# A nanobody against the helical face of ribosomal protein bS20

A lone phenylalanine sits among the charged and aliphatic side chains of the site studied here, a helical face of the small ribosomal subunit protein bS20 from Anaplasma marginale. The binder is a nanobody. All structures and effects below are predictions, and none rests on a measurement.

Target sequence: MPNHSSAKKMVRVIKERTFSNRVRKSRVRNSVKKFLAVLESKGHLEDAVTAFRAAESNIHKCVNKGVMHRNTAARKVKSLAAKLKAFDLSLQGTST

Starting nanobody: EVQLVESGGGLVQAGGSLRLSCVASGIQFSDWYLAWYRQPPGNERDWVATIFLKLKNYADSVKGRFTVSRDNAKNTLYLQMNSLEPEDTATYYCWDVDNDIWGQGTLVTVSS

The two are predicted to dock like this:
Amino acid sequence: MPNHSSAKKMVRVIKERTFSNRVRKSRVRNSVKKFLAVLESKGHLEDAVTAFRAAESNIHKCVNKGVMHRNTAARKVKSLAAKLKAFDLSLQGTST
Amino acid sequence: EVQLVESGGGLVQAGGSLRLSCVASGIQFSDWYLAWYRQPPGNERDWVATIFLKLKNYADSVKGRFTVSRDNAKNTLYLQMNSLEPEDTATYYCWDVDNDIWGQGTLVTVSS
């Protein structure tokens, strides 16, 4: 381990940044999981929209902080949006 | 050539309003996913708002003050900004997420 005060400070800063990035990634995974669970349980559209917005916000925050590349974020958001659109259509039903 | 062109930026006093426009060329907007981002001077680009179908979402810092909308007939994405604050000073960018295309940006300066 570093013996100098500035080296100890640098190690601590790196650990704090790494932890914060892990928290941001975990929030994305958890909010995506929650959204998918609402869809699987055939919950209310309002709950699905709320969970989608939470996942969306977490994904964009990862882009803002450089934790996730914008192309990766685009694919994730596009996938979630497509699932929400399909869920909304299934709840409204289709009349012949 | 696909391009997004933002406009409507300018200098405005705190408490004022502006409406930004983002016009697409070379493609037609659909009801698909579009976003506004902003980059304050000397800072990273921050998310502002998204629109997907009729669903809208906003960053906490702008919720209740900004409204995103689109007019597919005019191939245009809008951002209505009300109750502007000096902290809203930034270059505003539109993003077509499906095509991964950004505009060149429009500068908004809010003076106290």
């Amino acid at each position: 381990m570093p013996n100098h005060s500035s080296a100890k400070k640098m190690v601590r800063v790196i650990k704090e940044r790494t932890f914060s990035n892990r928290v941001r990634k975990s929030r994305v995974r958890n909010s995506v999981k929650k959204f998918l669970a609402v869809l699987e349980s055939k919950g209310h559209l309002e709950d699905a929209v709320t969970a989608f917005r939470a996942a969306e916000s977490n994904i964009h925050k990862c882009v803002n902080k450089g934790v996730m590349h914008r192309n990766t974020a685009a694919r994730k958001v596009k996938s979630l949006a497509a699932k929400l659109k399909a869920f909304d259509l299934s709840l409204q039903g289709t009349s012949t | 050539e696909v391009q997004l062109v933002e406009s409507g930026g300018g200098l405005v006093q705190a408490g004022g309003s502006l409406r930004l426009s983002c016009v697409a060329s070379g493609i037609q907007f659909s009801d698909w996913y579009l976003a506004w981002y902003r980059q304050p001077p000397g800072n990273e680009r921050d998310w502002v708002a998204t629109i997907f179908l009729k669903l809208k979402n906003y960053a906490d810092s702008v919720k209740g003050r900004f409204t995103v909308s689109r007019d597919n007939a005019k191939n245009t994405l809008y951002l209505q900004m009300n109750s502007l604050e000096p902290e809203d000073t930034a270059t505003y960018y539109c993003w077509d997420v499906d095509n991964d295309i950004w505009g060149q940006g429009t500068l908004v300066t809010v003076s106290s």

Numbering runs sequentially along each chain, rather than by an antibody scheme. Every swap is in the binder, and each variant is compared with its parent, the best design up to that point.

## The central glutamate and the nonpolar patch

Predicted affinity after Y33Q+D98Y stands far below that of the parent, the starting design. The binder's Tyr33, in CDR1, hydrogen-bonds to the target's Glu56 and His60 and rests against Glu56 and Val77, while Asp98 in CDR3 only grazes the target's Lys78. The variant has no reliable pose. Glutamine can hydrogen-bond but lacks a broad ring, which may be the larger loss.

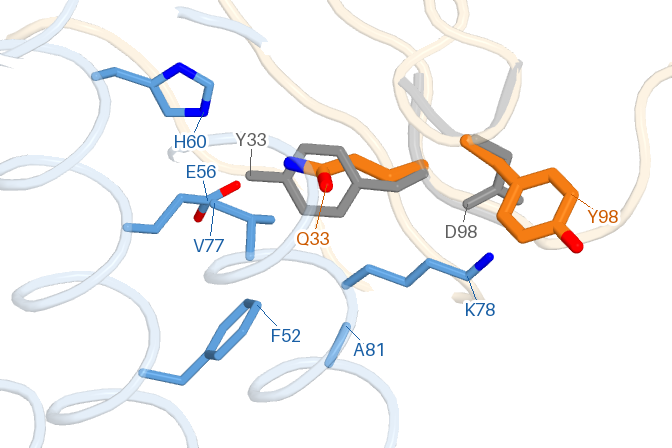
Y33Q+D98Y laid onto the parent's pose near the target's Glu56, His60, Val77 and Lys78, with old side chains in gray, new ones in orange and target residues in blue. Here and below, any dashes link polar atoms that lie close in one sampled model; only those that persist from model to model count as bonds in the text.

Y33E+D100I is predicted to weaken binding greatly, and its placement on the target is uncertain. Glutamate at binder position 33 would face the like charge of the target's Glu56. Isoleucine cannot keep the salt bridge between Asp100 of CDR3 and the target's Arg70, so either swap could be responsible.

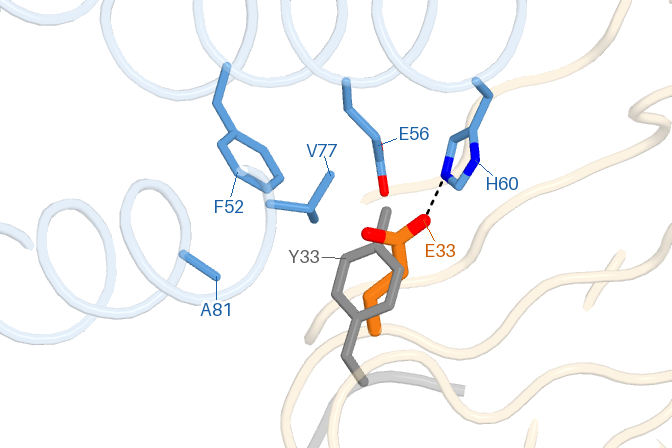
Y33E beside the target's Phe52, Glu56, His60 and Val77.

The computed effect of F52R+L53Y on binding is detrimental. In the parent, the binder's Phe52, in CDR2, lies against the target's own Phe52 and Ala81, and the binder's Leu53 leans on the target's Lys85. No dependable pose emerges for the variant, but arriving with a charged arginine at a nonpolar patch is a plausible cost.

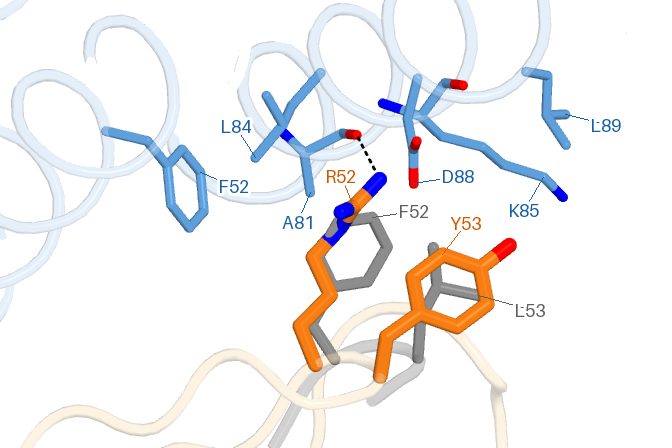
F52R+L53Y near the target's Phe52, Ala81, Leu84 and Lys85.

One would expect the F52L+L55H variant to bind more tightly than the parent. The binder's new Leu52 keeps contact with the target's Phe52 and meets Leu84 in place of Ala81. At binder position 55, histidine retains the old leucine's contact with the target's Val49 but gives up Leu84.

Elsewhere, the binder's Asn57 gains a hydrogen bond to the target's Ser57, and its Asp60 forms a salt bridge with Lys61. The binder's Tyr33 and Thr50 lose their contacts with the target's His60, and its Val97 leaves Ala74. Leucine may fit the patch more comfortably, although the two swaps cannot be separated. This variant becomes the parent.

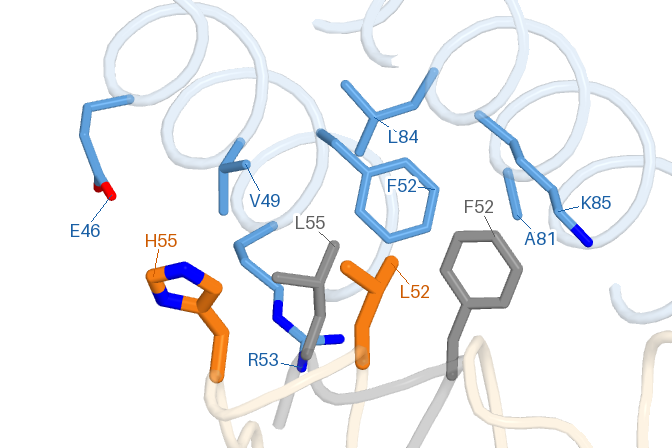
F52L+L55H among the target's Val49, Phe52, Ala81 and Leu84.

## CDR2 along the target's helices

All told, the L52E+N57Q variant is predicted to bind much more weakly, with no settled pose. Glutamate brings a charge to where the binder's Leu52 meets the target's Phe52 and Leu84. The binder's Asn57, also in CDR2, lies against the target's Arg53 and hydrogen-bonds to its backbone, as well as to Glu56 and Ser57. Glutamine offers the same amide on a longer arm, perhaps too long for that network.

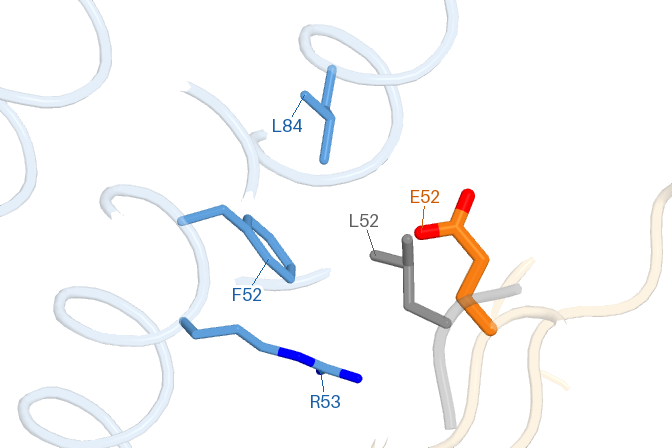
L52E laid onto the parent's pose beside the target's Phe52, Arg53 and Leu84.

Consider next I51K+L52H, which sharply lowers predicted binding and leaves the complex poorly defined. The binder's Ile51 has no lasting contact with the target, so any harm from lysine there may act through the nanobody's own fold. Histidine at position 52 again makes the partner of the target's Phe52 and Leu84 more polar.

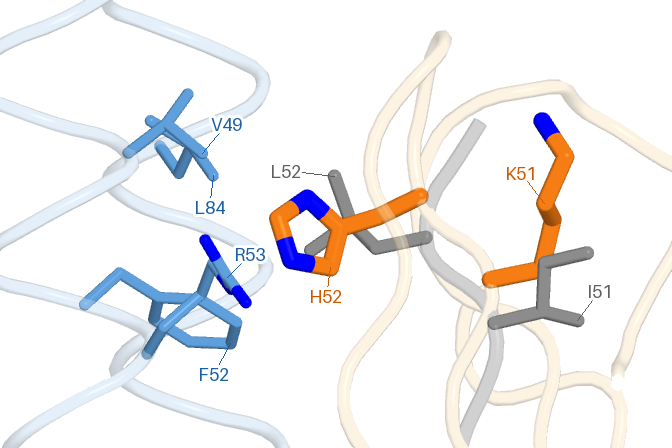
I51K+L52H near the target's Val49, Phe52, Arg53 and Leu84.

After Y33R+T50D+H55Q+K56Q, computed affinity falls far below the parent's. The binder's Tyr33 and Thr50 both hydrogen-bond to the target's Glu56, and the tyrosine also covers the target's Phe52 and Val77. More peripherally, the binder's His55 touches the target's Val49 and its Lys56 brushes Arg53. Without a credible pose the cause stays open, but losing the ring and placing an aspartate beside Glu56 are both likely liabilities.

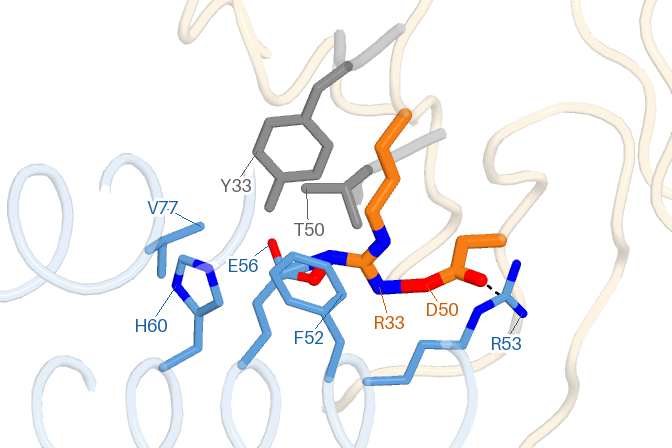
Y33R+T50D, part of this variant, around the target's Phe52, Glu56, His60 and Val77.

What N57S+D100S does to predicted binding is weaken it severely, and no clear binding mode remains. In this parent the binder's Asp100 only skims the target's Lys78, so suspicion falls mainly on position 57. Serine's short hydroxyl probably cannot span the target's Arg53, Glu56 and Ser57 as the asparagine amide does.

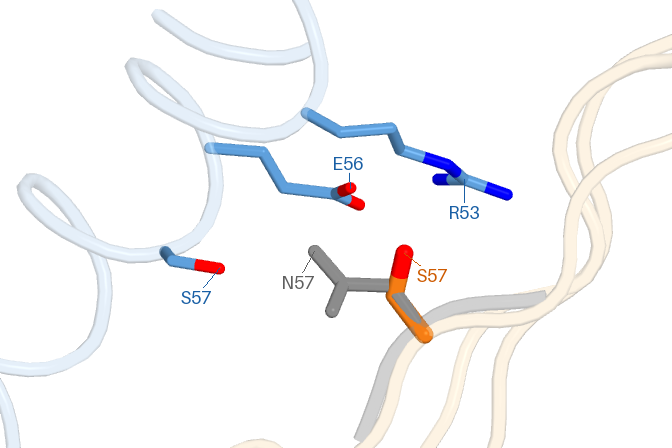
N57S laid onto the parent's pose beside the target's Arg53, Glu56 and Ser57.

## The lysine and aspartate rim and the neighboring core

The modelled effect of W32R+K54R+K56T+V97Q is favorable, and the pose shifts. The binder's Trp32, in CDR1, lay against the target's Ala81, Leu84 and Lys85 and hydrogen-bonded to the Ala81 backbone, whereas Arg32 has no persistent contact. In CDR2, Arg54 forms a salt bridge with the target's Asp88 that lysine did not, and Thr56 makes a backbone hydrogen bond to the target's Arg53. In CDR3, Gln97 rests on the target's Lys78 as valine did.

With the shift, the binder's Asp31 engages the target's Lys85, its Leu52 trades the target's Phe52 for Ala81, and its Trp95 leaves Ala74. The new polar contacts may outweigh the lost tryptophan, though no single swap can take the credit. All four are carried forward.

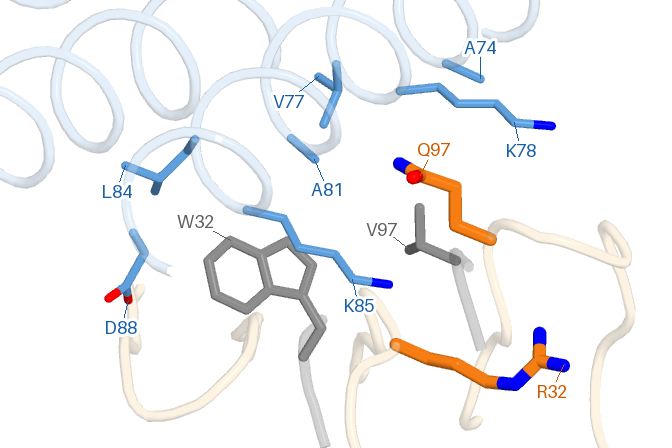
W32R+V97Q, part of this variant, near the target's Lys78, Ala81, Leu84 and Lys85.

The Y33R+N57Q variant would be expected to bind far more weakly than this new parent, and it cannot be placed with confidence. The binder's Tyr33 now spreads over the target's Phe52, Glu56, Val77 and Ala81, while its Asn57 keeps the same hydrogen bonds. Arginine could in principle pair with the target's Glu56, but charge may be a poor substitute for the ring's packing.

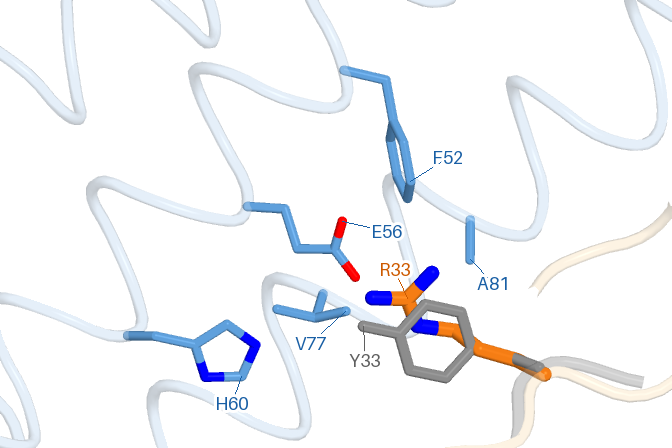
Y33R laid onto the parent's pose among the target's Phe52, Glu56, Val77 and Ala81.

Overall, N57Y+D98N gives much weaker computed binding and no stable arrangement. The binder's Asp98 is marginal, just reaching the target's Lys78, and asparagine is a mild replacement. Tyrosine at position 57 is the likelier problem, since a bulky ring would displace the compact amide that links the target's Arg53, Glu56 and Ser57.

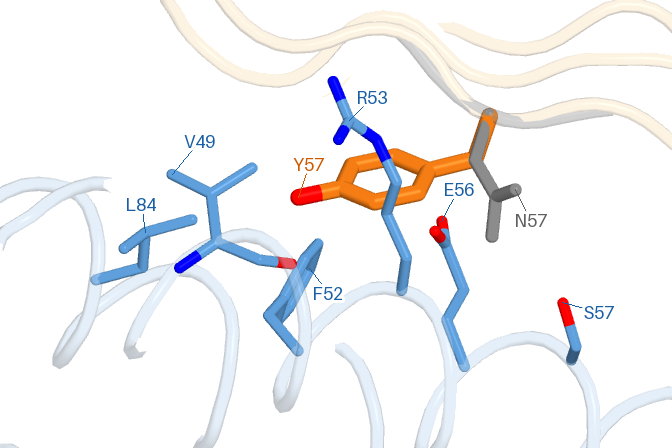
N57Y laid onto the parent's pose near the target's Arg53, Glu56 and Ser57.

Turning to D31E+L52A+R54P+Q97I, the prediction is a large loss of binding, with the pose unresolved. Glutamate lengthens the binder's Asp31, which forms a salt bridge with the target's Lys85, and alanine removes most of the side chain that meets the target's Ala81 and Leu84. Proline cannot replace Arg54 opposite the target's Asp88 and may distort CDR2. Isoleucine adds a branched group where Gln97 meets the target's Lys78. These effects cannot be disentangled.

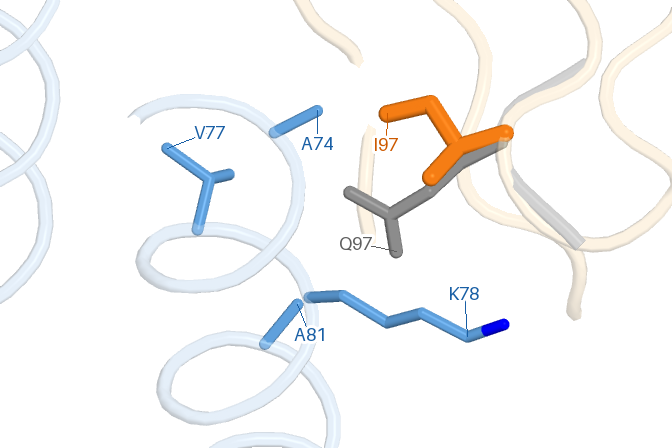
Q97I, part of this variant, laid onto the parent's pose near the target's Val77, Lys78 and Ala81.

With D31T+T50V+L52N+Y58L, predicted affinity lies well beneath the parent's, a large drop with no trustworthy pose. Valine resembles the binder's Thr50 in shape but lacks the hydroxyl to bond with the target's Glu56, and asparagine puts a polar group against the target's Ala81 and Leu84. Threonine at position 31 gives up the charge facing the target's Lys85, while the binder's Tyr58 had only slight contact with the target's Ser57.

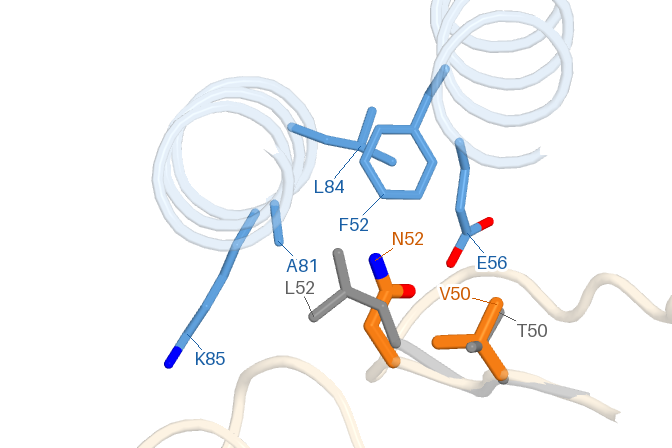
T50V+L52N, part of this variant, laid onto the parent's pose near the target's Glu56, Ala81 and Leu84.

D31T+N99S is computed to strengthen binding. The binder's Thr31 keeps the backbone hydrogen bond to the target's Lys85 and replaces the salt bridge with another hydrogen bond, and the binder's Leu52 now also reaches Lys85. Position 99 in CDR3 makes no regular contact before or after. The contacts do not fully explain the gain, but they suggest that the lysine needs no acidic partner and that D31T was not the main trouble in the previous variant. Both swaps enter the parent.

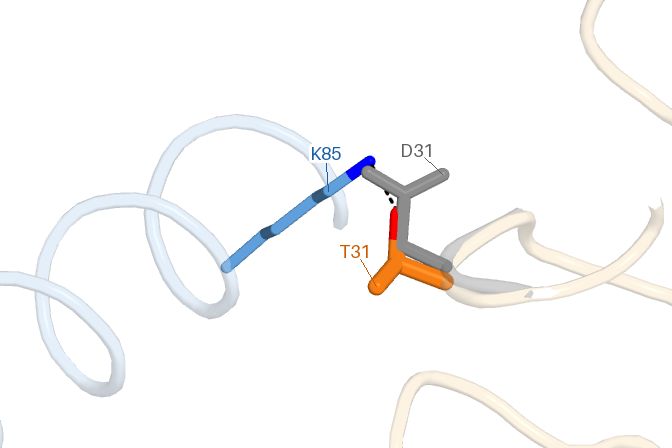
D31T beside the target's Lys85.

## The partners of the target's two acidic residues

The predicted effect of R54N+N57G is strongly detrimental. The binder's Asn54 makes no sustained contact, so the salt bridge to the target's Asp88 disappears. Gly57 only brushes the target's Arg53 and Glu56, with none of the asparagine's hydrogen bonds, and the binder's Leu52 loses the target's Lys85. CDR2 thus gives up polar anchors on both sides, which probably accounts for the decline.

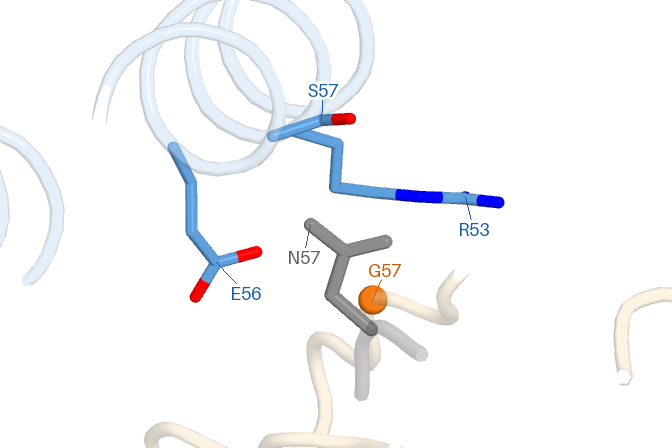
N57G beside the target's Arg53, Glu56 and Ser57.

One would expect Y33N+R54H to loosen binding greatly. The binder's Asn33 touches the target's Ala81 and bonds to its backbone, but abandons the target's Phe52, Glu56 and Val77. His54 holds the target's Asp88 by a hydrogen bond in place of a salt bridge. The binder's Thr31 loses a hydrogen bond to the target's Lys85, its Leu52 moves from Lys85 toward the target's Phe52, and its His55 loses a hydrogen bond to Asp88. A new salt bridge from the binder's Asp98 to Lys85 apparently does not compensate.

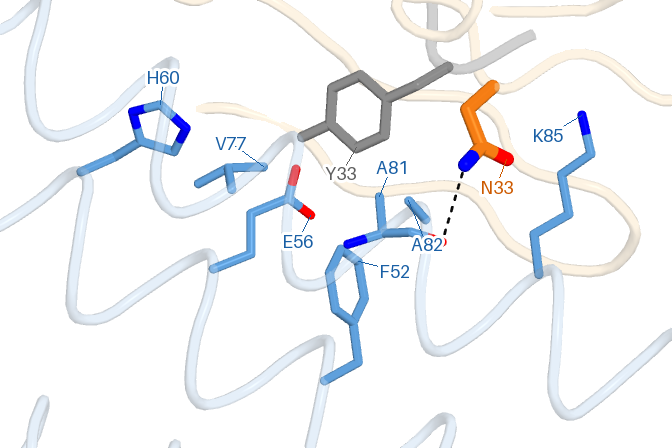
Y33N near the target's Phe52, Glu56, Val77 and Ala81.

All told, T50V+L52P+T56L+D98S is predicted to bind far more weakly, and its pose is indeterminate. Valine again removes the hydroxyl facing the target's Glu56. Proline shortens the side chain lying on the target's Ala81, Leu84 and Lys85, and constrains CDR2. The other swaps look less consequential, as the binder's Thr56 bonds to the target's Arg53 through the backbone and its Asp98 scarcely reaches Lys78.

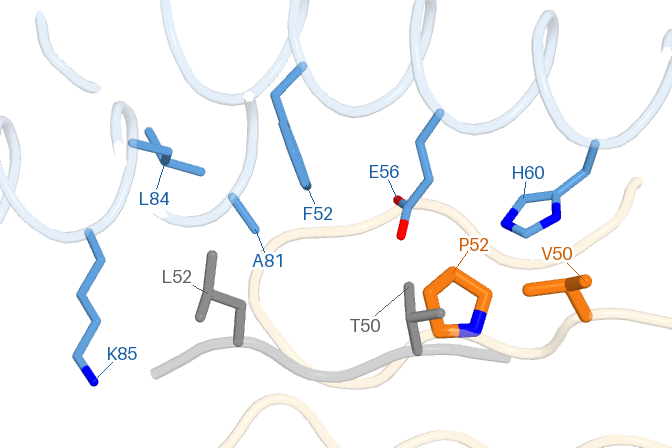
T50V+L52P, part of this variant, laid onto the parent's pose near the target's Glu56, Ala81, Leu84 and Lys85.

## What the site asks of a binder

The best design overall carries D31T+W32R+F52L+K54R+L55H+K56T+V97Q+N99S. It is predicted to bind far more strongly than the starting nanobody, with a confidently modelled interface.

Final nanobody: EVQLVESGGGLVQAGGSLRLSCVASGIQFSTRYLAWYRQPPGNERDWVATILLRHTNYADSVKGRFTVSRDNAKNTLYLQMNSLEPEDTATYYCWDQDSDIWGQGTLVTVSS

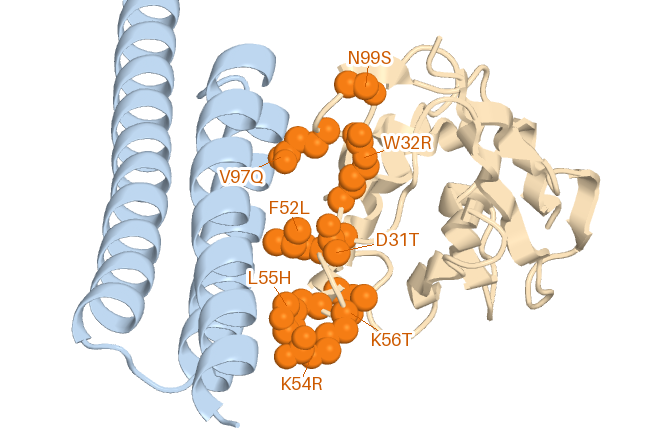
The final complex, with the target in pale blue, the binder in pale orange and side chains that differ from the start as orange spheres.

Because swaps always came in groups, preferences at single positions are inferences. At the center, the predictions favor neutral hydrogen-bonding partners for the target's Glu56. These are the binder's Tyr33, whose ring also covers the target's Phe52, Val77 and Ala81, its small hydroxyl-bearing Thr50, and its Asn57, which also reaches the target's Arg53 and Ser57. Beside them, binder position 52 is best served by a medium-sized hydrophobic side chain, leucine, against the target's Ala81, Leu84 and Lys85.

At the rim, the predictions favor arginine at binder position 54 and accommodate histidine at 55, both facing the target's Asp88, with threonine at 31 for the target's Lys85. The binder's framework adds Trp47 against the target's Glu56 and His60, and Asp60 paired with Lys61, though neither was varied.

The changes to avoid are those that recur in variants with weaker predicted binding: removing the ring at binder position 33, replacing the threonine at 50, lengthening, shortening or enlarging the asparagine at 57, giving up the arginine at 54, and putting a charged, polar, very small or proline residue at 52.